User: The target is the Actinomycetes UPF0311 protein SAMN05443637_111169: MTPATTTMASPAPLEGTDLEYLCAIEAHFGDVVTAPTPTGTRMLFPVTHGSVTGPRLAGRIVPGSIDWVTVGADGVGRIDVHALVETQDGARIELTATGRAVLGERTTAFLAGEEVLGRDAYLRISPLFQTSDARYAWLNEIVAVARCDLSPARIRYQVSRVR

The starting design is a 72-residue minibinder: DSEDKRLMRELAEEIIDLLDEAEDGDDDEAEEKFMKFAKKITKIAKKNKRLRPKLRFMATIFVALFRARRNQ

This is the structural model for those sequences.
């Protein structure tokens, strides 16, 4: 019997997450509205127009859609999206998302009005879709992720579903 | 325009400096510097119609970040 030189093997990692491209979204912002909250300052980015482009989902962002971002003392932007998509064939699909914006050293560029790319800062959201339209009911059954590019005038992101 | 981009970057850097000072400084002093900078932005926006939308956005974000640092 060997006294254990304990080499506790770490559990094998899970297989990697399998992602499938779903669509590209671009949303254009109107004037930002701000309000203080107990968890920080909330910025409301109304969406004036936008597009959804993809092999199985294509349409526009309906006006009245809005992105909320709450920034706390830690400088982290906490994203909460509420949007409505109207597809090219007339379906209505609710899009919600939560996420995080951590601009770091790119904060100066953003303040100056420049676009910040999601490869240069942490800008990530998790979209969810909901609809009663039978043609798009498969959207109700998925979760998704996206990396975002953000400027004062718009946000762009490519949505991948988790298989 | 490169001159516009330089101005916007300089103002953004000044905002970052002010936010950093607000974390370390007296609340009254930080508020005074905040108000002084807001007046500066307003003056530039009045003179520069081309940059006014960008300056308004910058000011809005500055206010949000400043208040967040002060535990809004």
């Amino acid at each position: 019997m060997t006294p254990a030189t304990t080499t506790m093997a770490s559990p094998a990692p899970l297989e990697g997450t399998d992602l499938e491209y779903l669509c590209a979204i671009e949303a254009h912002f109107g004037d930002v509205v701000t309000a203080p909250t107990p968890t920080g300052t909330r910025m409301l980015f109304p969406v004036t127009h936008g597009s959804v482009t993809g092999p199985r989902l294509a349409g526009r962002i309906v006006p009245g859609s809005i992105d909320w971002v709450t920034v706390g003392a830690d400088g982290v932007g906490r994203i909460d999206v509420h949007a409505l998509v109207e597809t090219q064939d007339g379906a209505r699909i609710e899009l919600t998302a939560t996420g995080r914006a951590v601009l770091g050293e790119r904060t100066t560029a953003f303040l100056a009005g420049e676009e910040v790319l999601g490869r240069d800062a942490y800008l990530r959201i998790s979209p969810l879709f909901q609809t009663s339209d039978a043609r798009y009911a498969w959207l109700n059954e998925i979760v998704a992720v996206a990396r975002c590019d953000l400027s004062p005038a718009r946000i762009r992101y490519q949505v991948s579903r988790v298989r | 325009d490169s001159e516009d981009k330089r101005l916007m970057r300089e103002l953004a850097e000044e905002i970052i400096d002010l936010l950093d000072e607000a974390e370390d400084g007296d609340d009254d002093e930080a508020e005074e510097k905040f108000m002084k900078f807001a007046k500066k932005i307003t003056k530039i926006a009045k003179k520069n119609k081309r940059l006014r939308p960008k300056l308004r956005f910058m000011a809005t974000i500055f206010v949000a970040l400043f208040r967040a640092r002060r535990n809004q």

How does it sit on the target?

Advisor: All structures here are computed, and every binding outcome is a prediction drawn from them, not a measurement. In binder helix 1, M8, R9, A12, I15 and I16 lie along the target helix spanning T107 to A112, and R9 forms a salt bridge with target E114. In helix 3, F57 rests against target V32, F110 and P152, T60 against V32, and I61 against M43 and L111. Binder A64 meets target T41 and M43, with a backbone hydrogen bond to T41, while L65 and A68 reach target V71.

User: Would R9K+E13S+I16L+M58Y be a step backward for this binder?

Advisor: Yes, predicted binding worsens greatly. The candidate has no reliable placement, so the fate of the contacts with target E114, T107 and L111 is unclear, and no single replacement can be blamed.

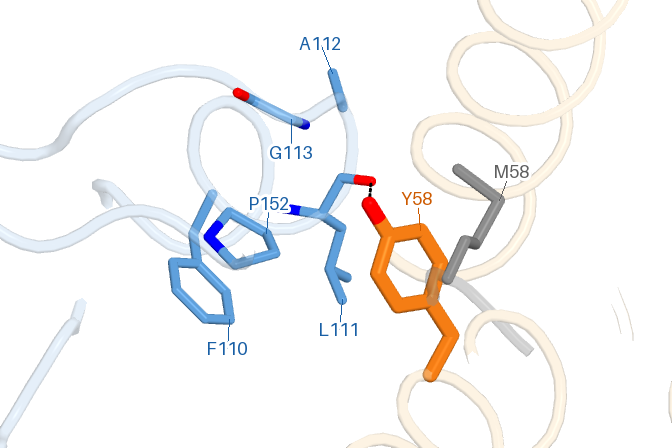
M58Y near target L111 and A112, with the old side chain gray, the new one orange and target residues blue. Each close-up shows one of several predicted models, with close polar atoms joined by dashes; some don't hold up in repeat predictions, and the text doesn't count them.

User: Predict the outcome of R9E+I16T+F57L+Q72S on complex formation.

Advisor: Complex formation is predicted to be disfavoured. Binder E9 puts a negative charge beside target E114 in place of the salt bridge, and L57 lacks the old ring's contact with target F110. Either could outweigh the gains, which include a hydrogen bond from T16 to target T108.

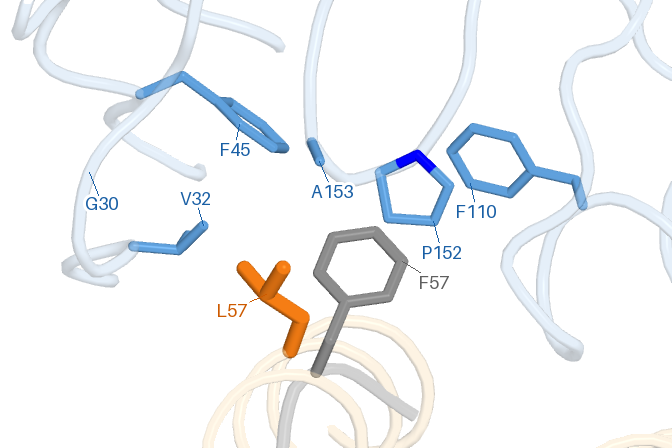
F57L among target V32, F45, F110 and P152.

User: Determine whether binding rises after A12E+I15Y+M58N+A68G.

Advisor: No, it is predicted to fall sharply, and no dependable complex emerges. Binder A12 originally nestles against target T108, L111 and A112, where glutamate may fit poorly, though the other replacements could contribute.

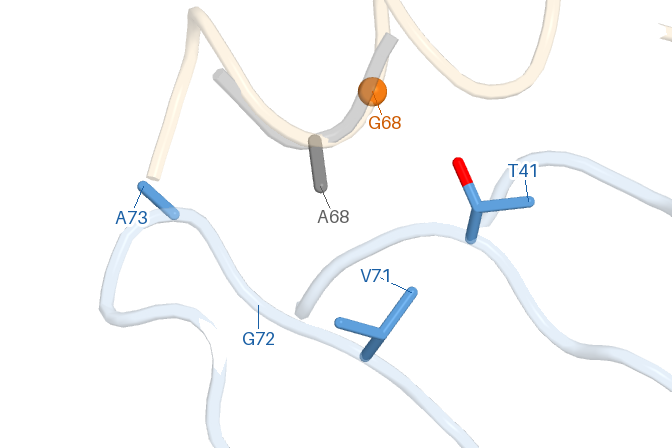
A68G near target V71 and G72, with the variant laid onto the earlier design's pose.

User: Does A12L+L65I+R67A+R69Y hurt binding?

Advisor: Yes, it badly hurts predicted binding, again leaving the placement uncertain. This candidate also enlarges binder A12, which suggests limited room there without isolating the cause.

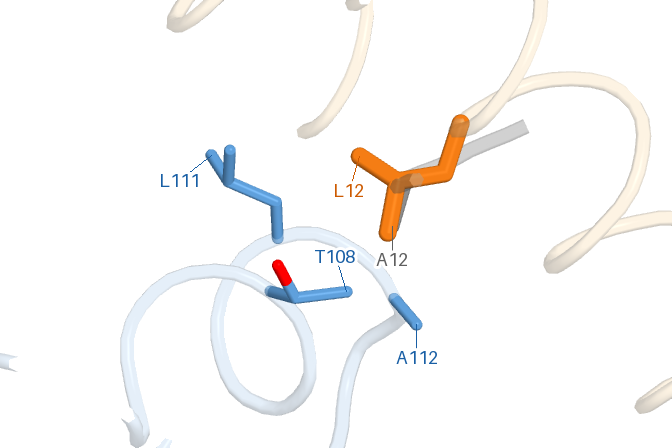
A12L beside target T108, L111 and A112.

User: Gain, loss or no change from A64K?

Advisor: A predicted loss. Lysine meets target T34 instead of T41 and M43, and the backbone hydrogen bond disappears. Binder I15 and I61 also leave target L111, so the long side chain probably shifts the whole binder.

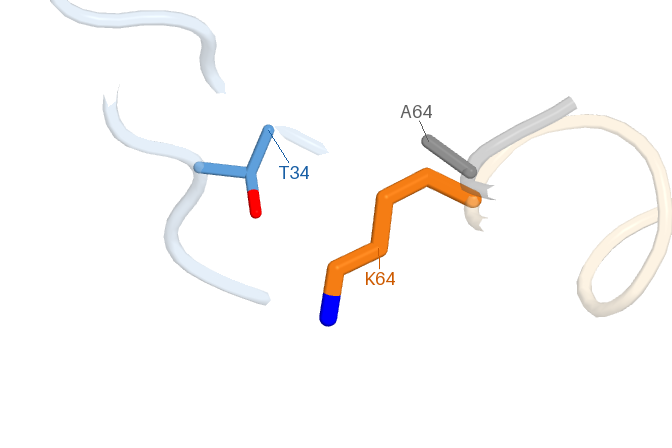
A64K by target T34, with the old binder laid onto the new pose.

User: Would K5R be a step backward?

Advisor: No, the prediction is more like standing still. Binder K5 has no consistent partner here, and arginine only grazes target E114.

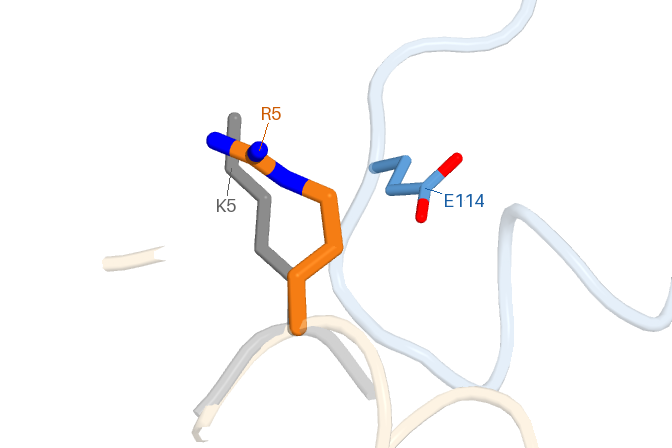
K5R near target E114.

User: Predict how T60V affects complex formation.

Advisor: It is predicted to leave complex formation unaffected. Both similarly shaped side chains lean on target V32, suggesting that the threonine hydroxyl adds little.

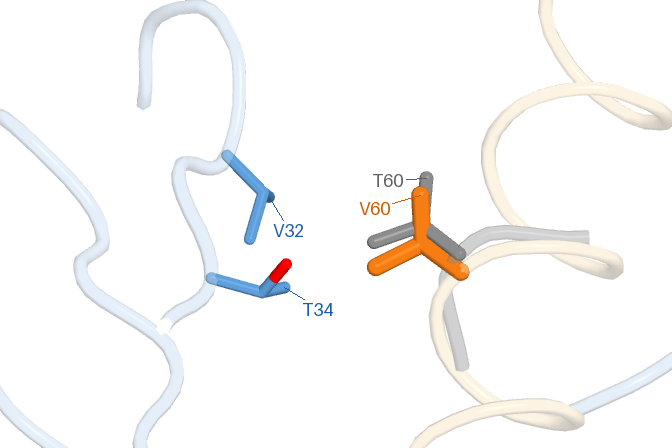
T60V beside target V32 and T34.

User: Does binding rise after R9H+F57V+T60V+R69H?

Advisor: No, modelled binding stays flat. Binder H9 hydrogen-bonds to target E114 in place of the salt bridge, and V57 keeps only target P152. Meanwhile, V60 adds target T34 and M43, and I61 adds F110 and P152, perhaps compensating for the missing ring.

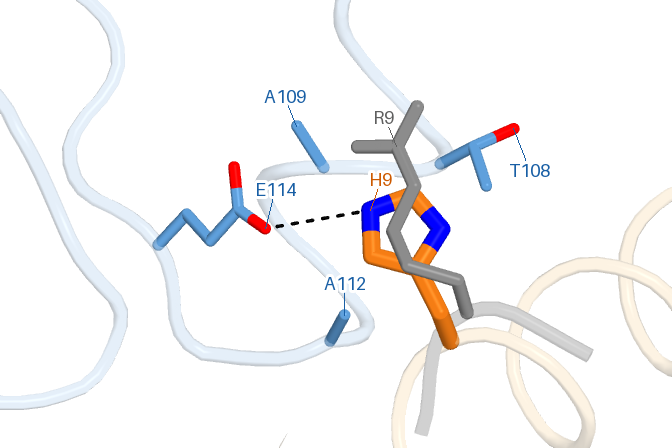
R9H near target A109, A112 and E114.

User: Does R67L hurt binding?

Advisor: No, predicted binding is essentially unchanged. Both side chains merely brush target T41. Elsewhere, binder I61 gains target F110, while F57 loses target V32 and L65 loses V71.

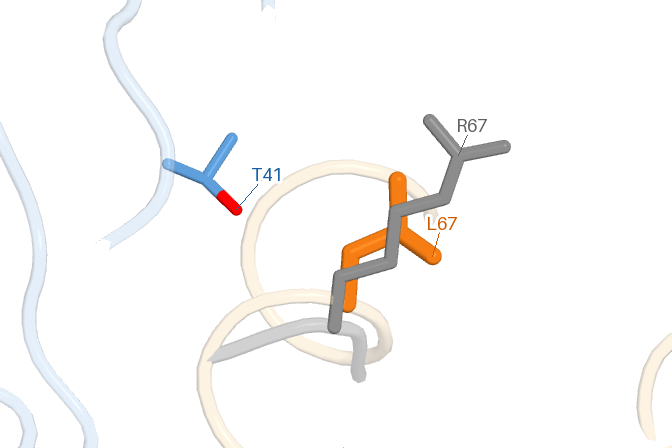
R67L beside target T41.

User: Gain, loss or no change from R69M?

Advisor: No change is predicted. Methionine, like arginine, hardly reaches target A73, so the charge at this edge seems dispensable.

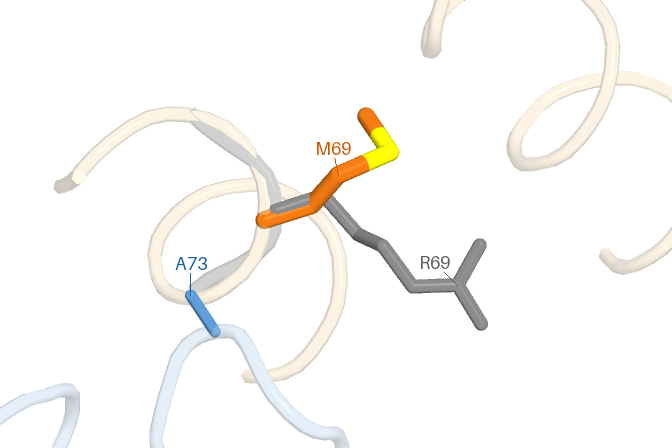
R69M beside target A73.

User: Would R67D set the binder back?

Advisor: No, it is predicted to hold its ground. Reversing the charge leaves the same faint contact with the uncharged target T41. The starting design remains the best design so far.

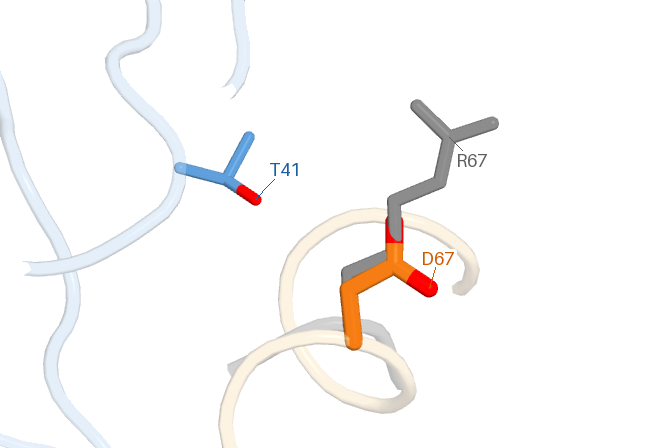
R67D beside target T41.

User: Predict the outcome of I16V on complex formation.

Advisor: Complex formation is predicted to be favoured. Isoleucine lies against target T107 and L111, whereas valine, one carbon smaller, settles against T108. It may seat the helices together more comfortably, though the contacts alone don't explain the gain, and binder I61 loses target M43. I16V is carried forward in the best design so far.

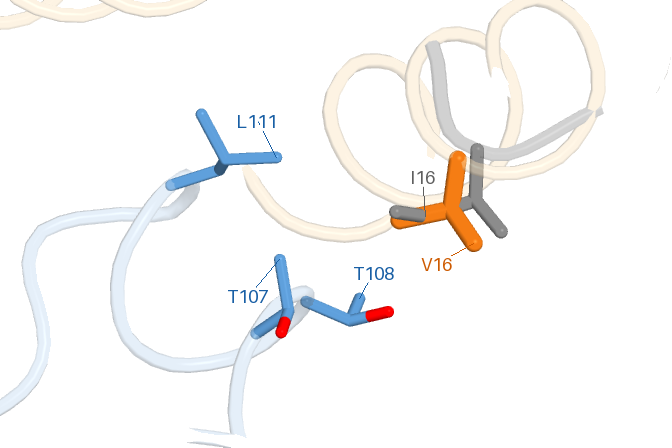
I16V near target T107, T108 and L111.

User: Determine whether binding rises when that design receives R9H+V16I+F57W+R67K.

Advisor: No, predicted binding falls. Binder W57 hydrogen-bonds to the backbone of target F110 but gives up V32, and H9 trades the salt bridge with target E114 for a hydrogen bond. Undoing the valine at binder position 16 plausibly contributes.

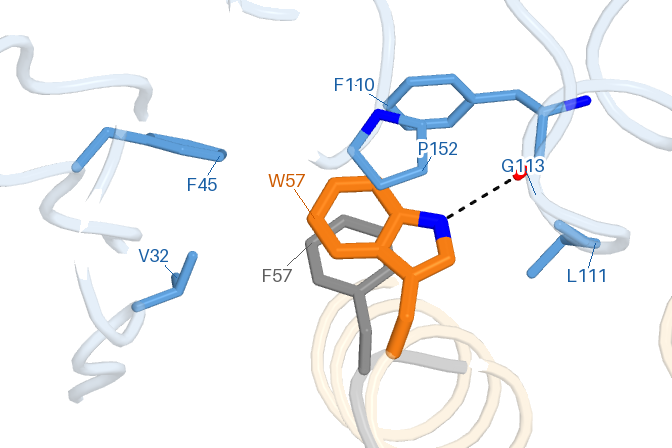
F57W among target V32, F45, F110 and P152.

User: Does I61A hurt binding?

Advisor: No, computed binding is about the same. Alanine gives up close contact with target L111, while binder Q72 gains target A73. A large hydrophobic side chain appears optional at position 61.

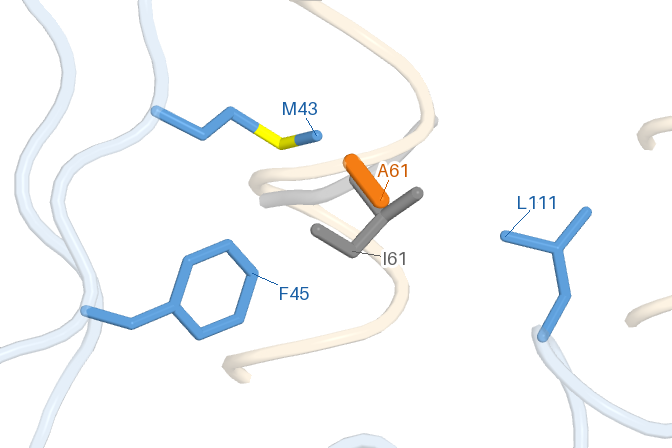
I61A near target M43, F45 and L111.

User: Gain, loss or no change from A64E?

Advisor: A loss is expected. Glutamate hydrogen-bonds to target T34 and touches A35, but abandons T41 and M43. Binder L65 and A68 leave target V71, although R56 gains a salt bridge with target D31. Since both charges fare worse at position 64, size is the likelier problem.

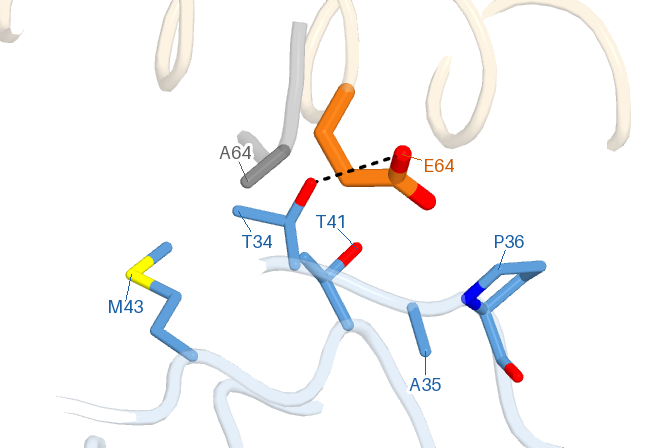
A64E among target T34, A35, T41 and M43.

User: Would A68D be a step backward?

Advisor: No, predicted binding stays level. Aspartate leaves target V71 and G72, and binder A64 loses its hydrogen bond to target T41. New contacts, including a salt bridge from binder R56 to target D31, may offset the losses.

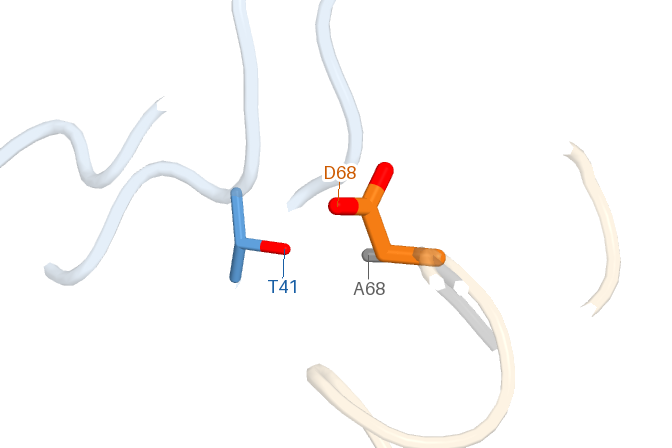
A68D near target T41, with the old binder laid onto the new pose.

User: Predict what R69Y does to complex formation.

Advisor: It is predicted to make little difference. The ring lies against target A73 and G75, where arginine only skims A73, but this extra contact brings no evident benefit.

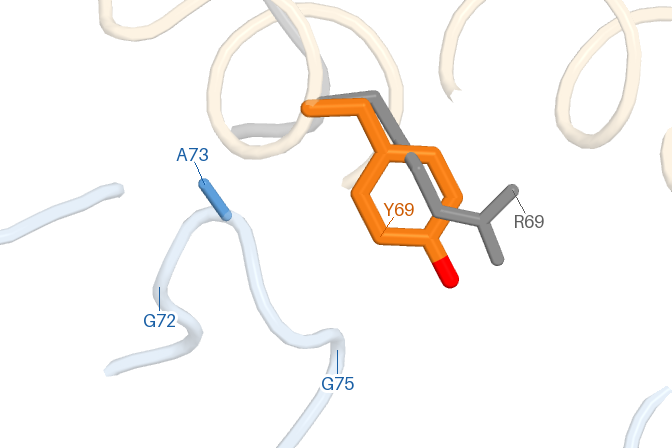
R69Y beside target G72, A73 and G75.

User: Determine whether binding rises after L65Y.

Advisor: No, it is predicted to fall. Tyrosine still meets target V71, but neighbouring binder A64 loses its hydrogen bond to target T41. The bulky ring may disturb how helix 3 sits, though A68D loses that same bond without a net penalty.

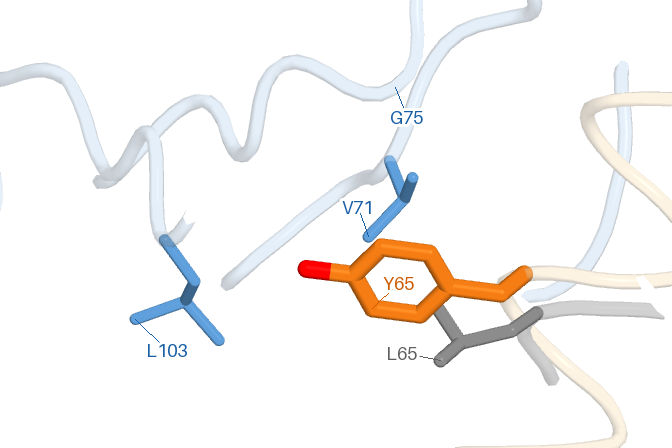
L65Y near target V71, G75 and L103.

User: Does R9Y+D26P+R67D+Q72S hurt binding?

Advisor: No, it helps predicted binding, and all these replacements are kept. Binder R9 pairs with target E114 but also sits near the positively charged target R106. Tyrosine removes that like-charge encounter and spreads across target T108, A109, A112 and E114, while binder K5 takes over the salt bridge.

Binder D67 now hydrogen-bonds to both the backbone and side chain of target T41, as A64 loses its own bond there. Binder P26 has no lasting target contact, and S72 only grazes target A73. The tyrosine and aspartate are plausible contributors, but neither is isolated here, and R67D alone makes no predicted difference to the starting design.

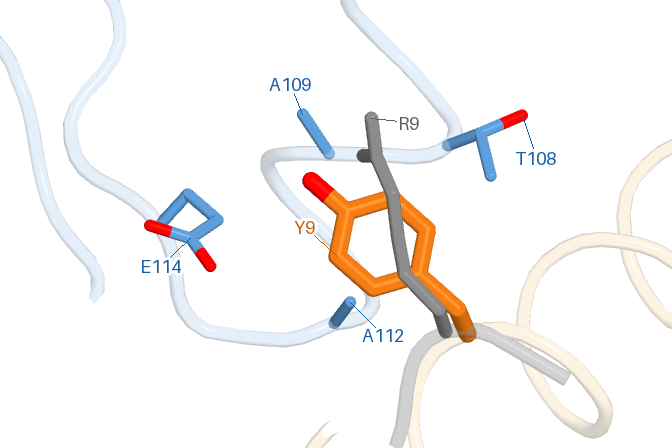
R9Y beside target T108, A109, A112 and E114.

User: Which design is best overall?

Advisor: The one carrying R9Y+I16V+D26P+R67D+Q72S, which is predicted to bind far better than the start: DSEDKRLMYELAEEIVDLLDEAEDGPDDEAEEKFMKFAKKITKIAKKNKRLRPKLRFMATIFVALFDARRNS

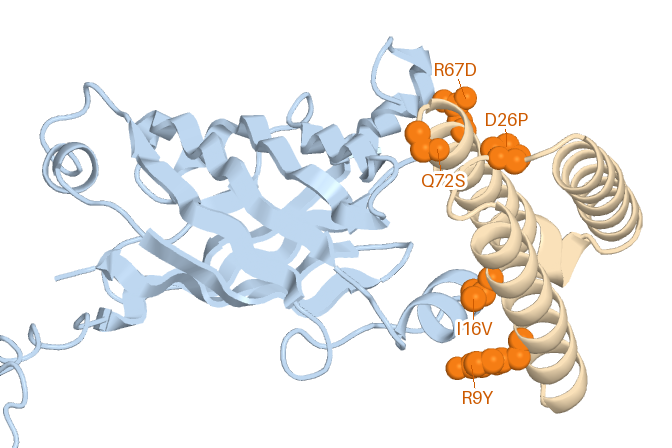
The final complex, with the target pale blue, the binder pale orange and side chains that differ from the start as orange spheres.

User: What does this target want from a binder?

Advisor: The predictions favour two closely fitting, largely nonpolar helix faces. On binder helix 1, M8, A12 and I15 cover the target around L111 and A112, and valine at position 16, against target T108, is the only replacement that helps when made alone. The best design adds an aromatic Y9 over that target helix, with K5 supplying a positive charge for target E114.

On helix 3, it keeps F57 among target V32, F45, F110 and P152, a small A64 against target T41 and M43, and an aliphatic L65 at target V71, while D67 offers hydrogen bonds to target T41. Binder positions 60, 61, 67, 68 and 69 tolerate the single replacements tried.

The predictions argue against long, charged side chains at binder position 64 and tyrosine at 65. More tentatively, since the evidence comes from combined replacements, they also favour keeping A12 small and avoiding a negative charge at position 9, beside target E114.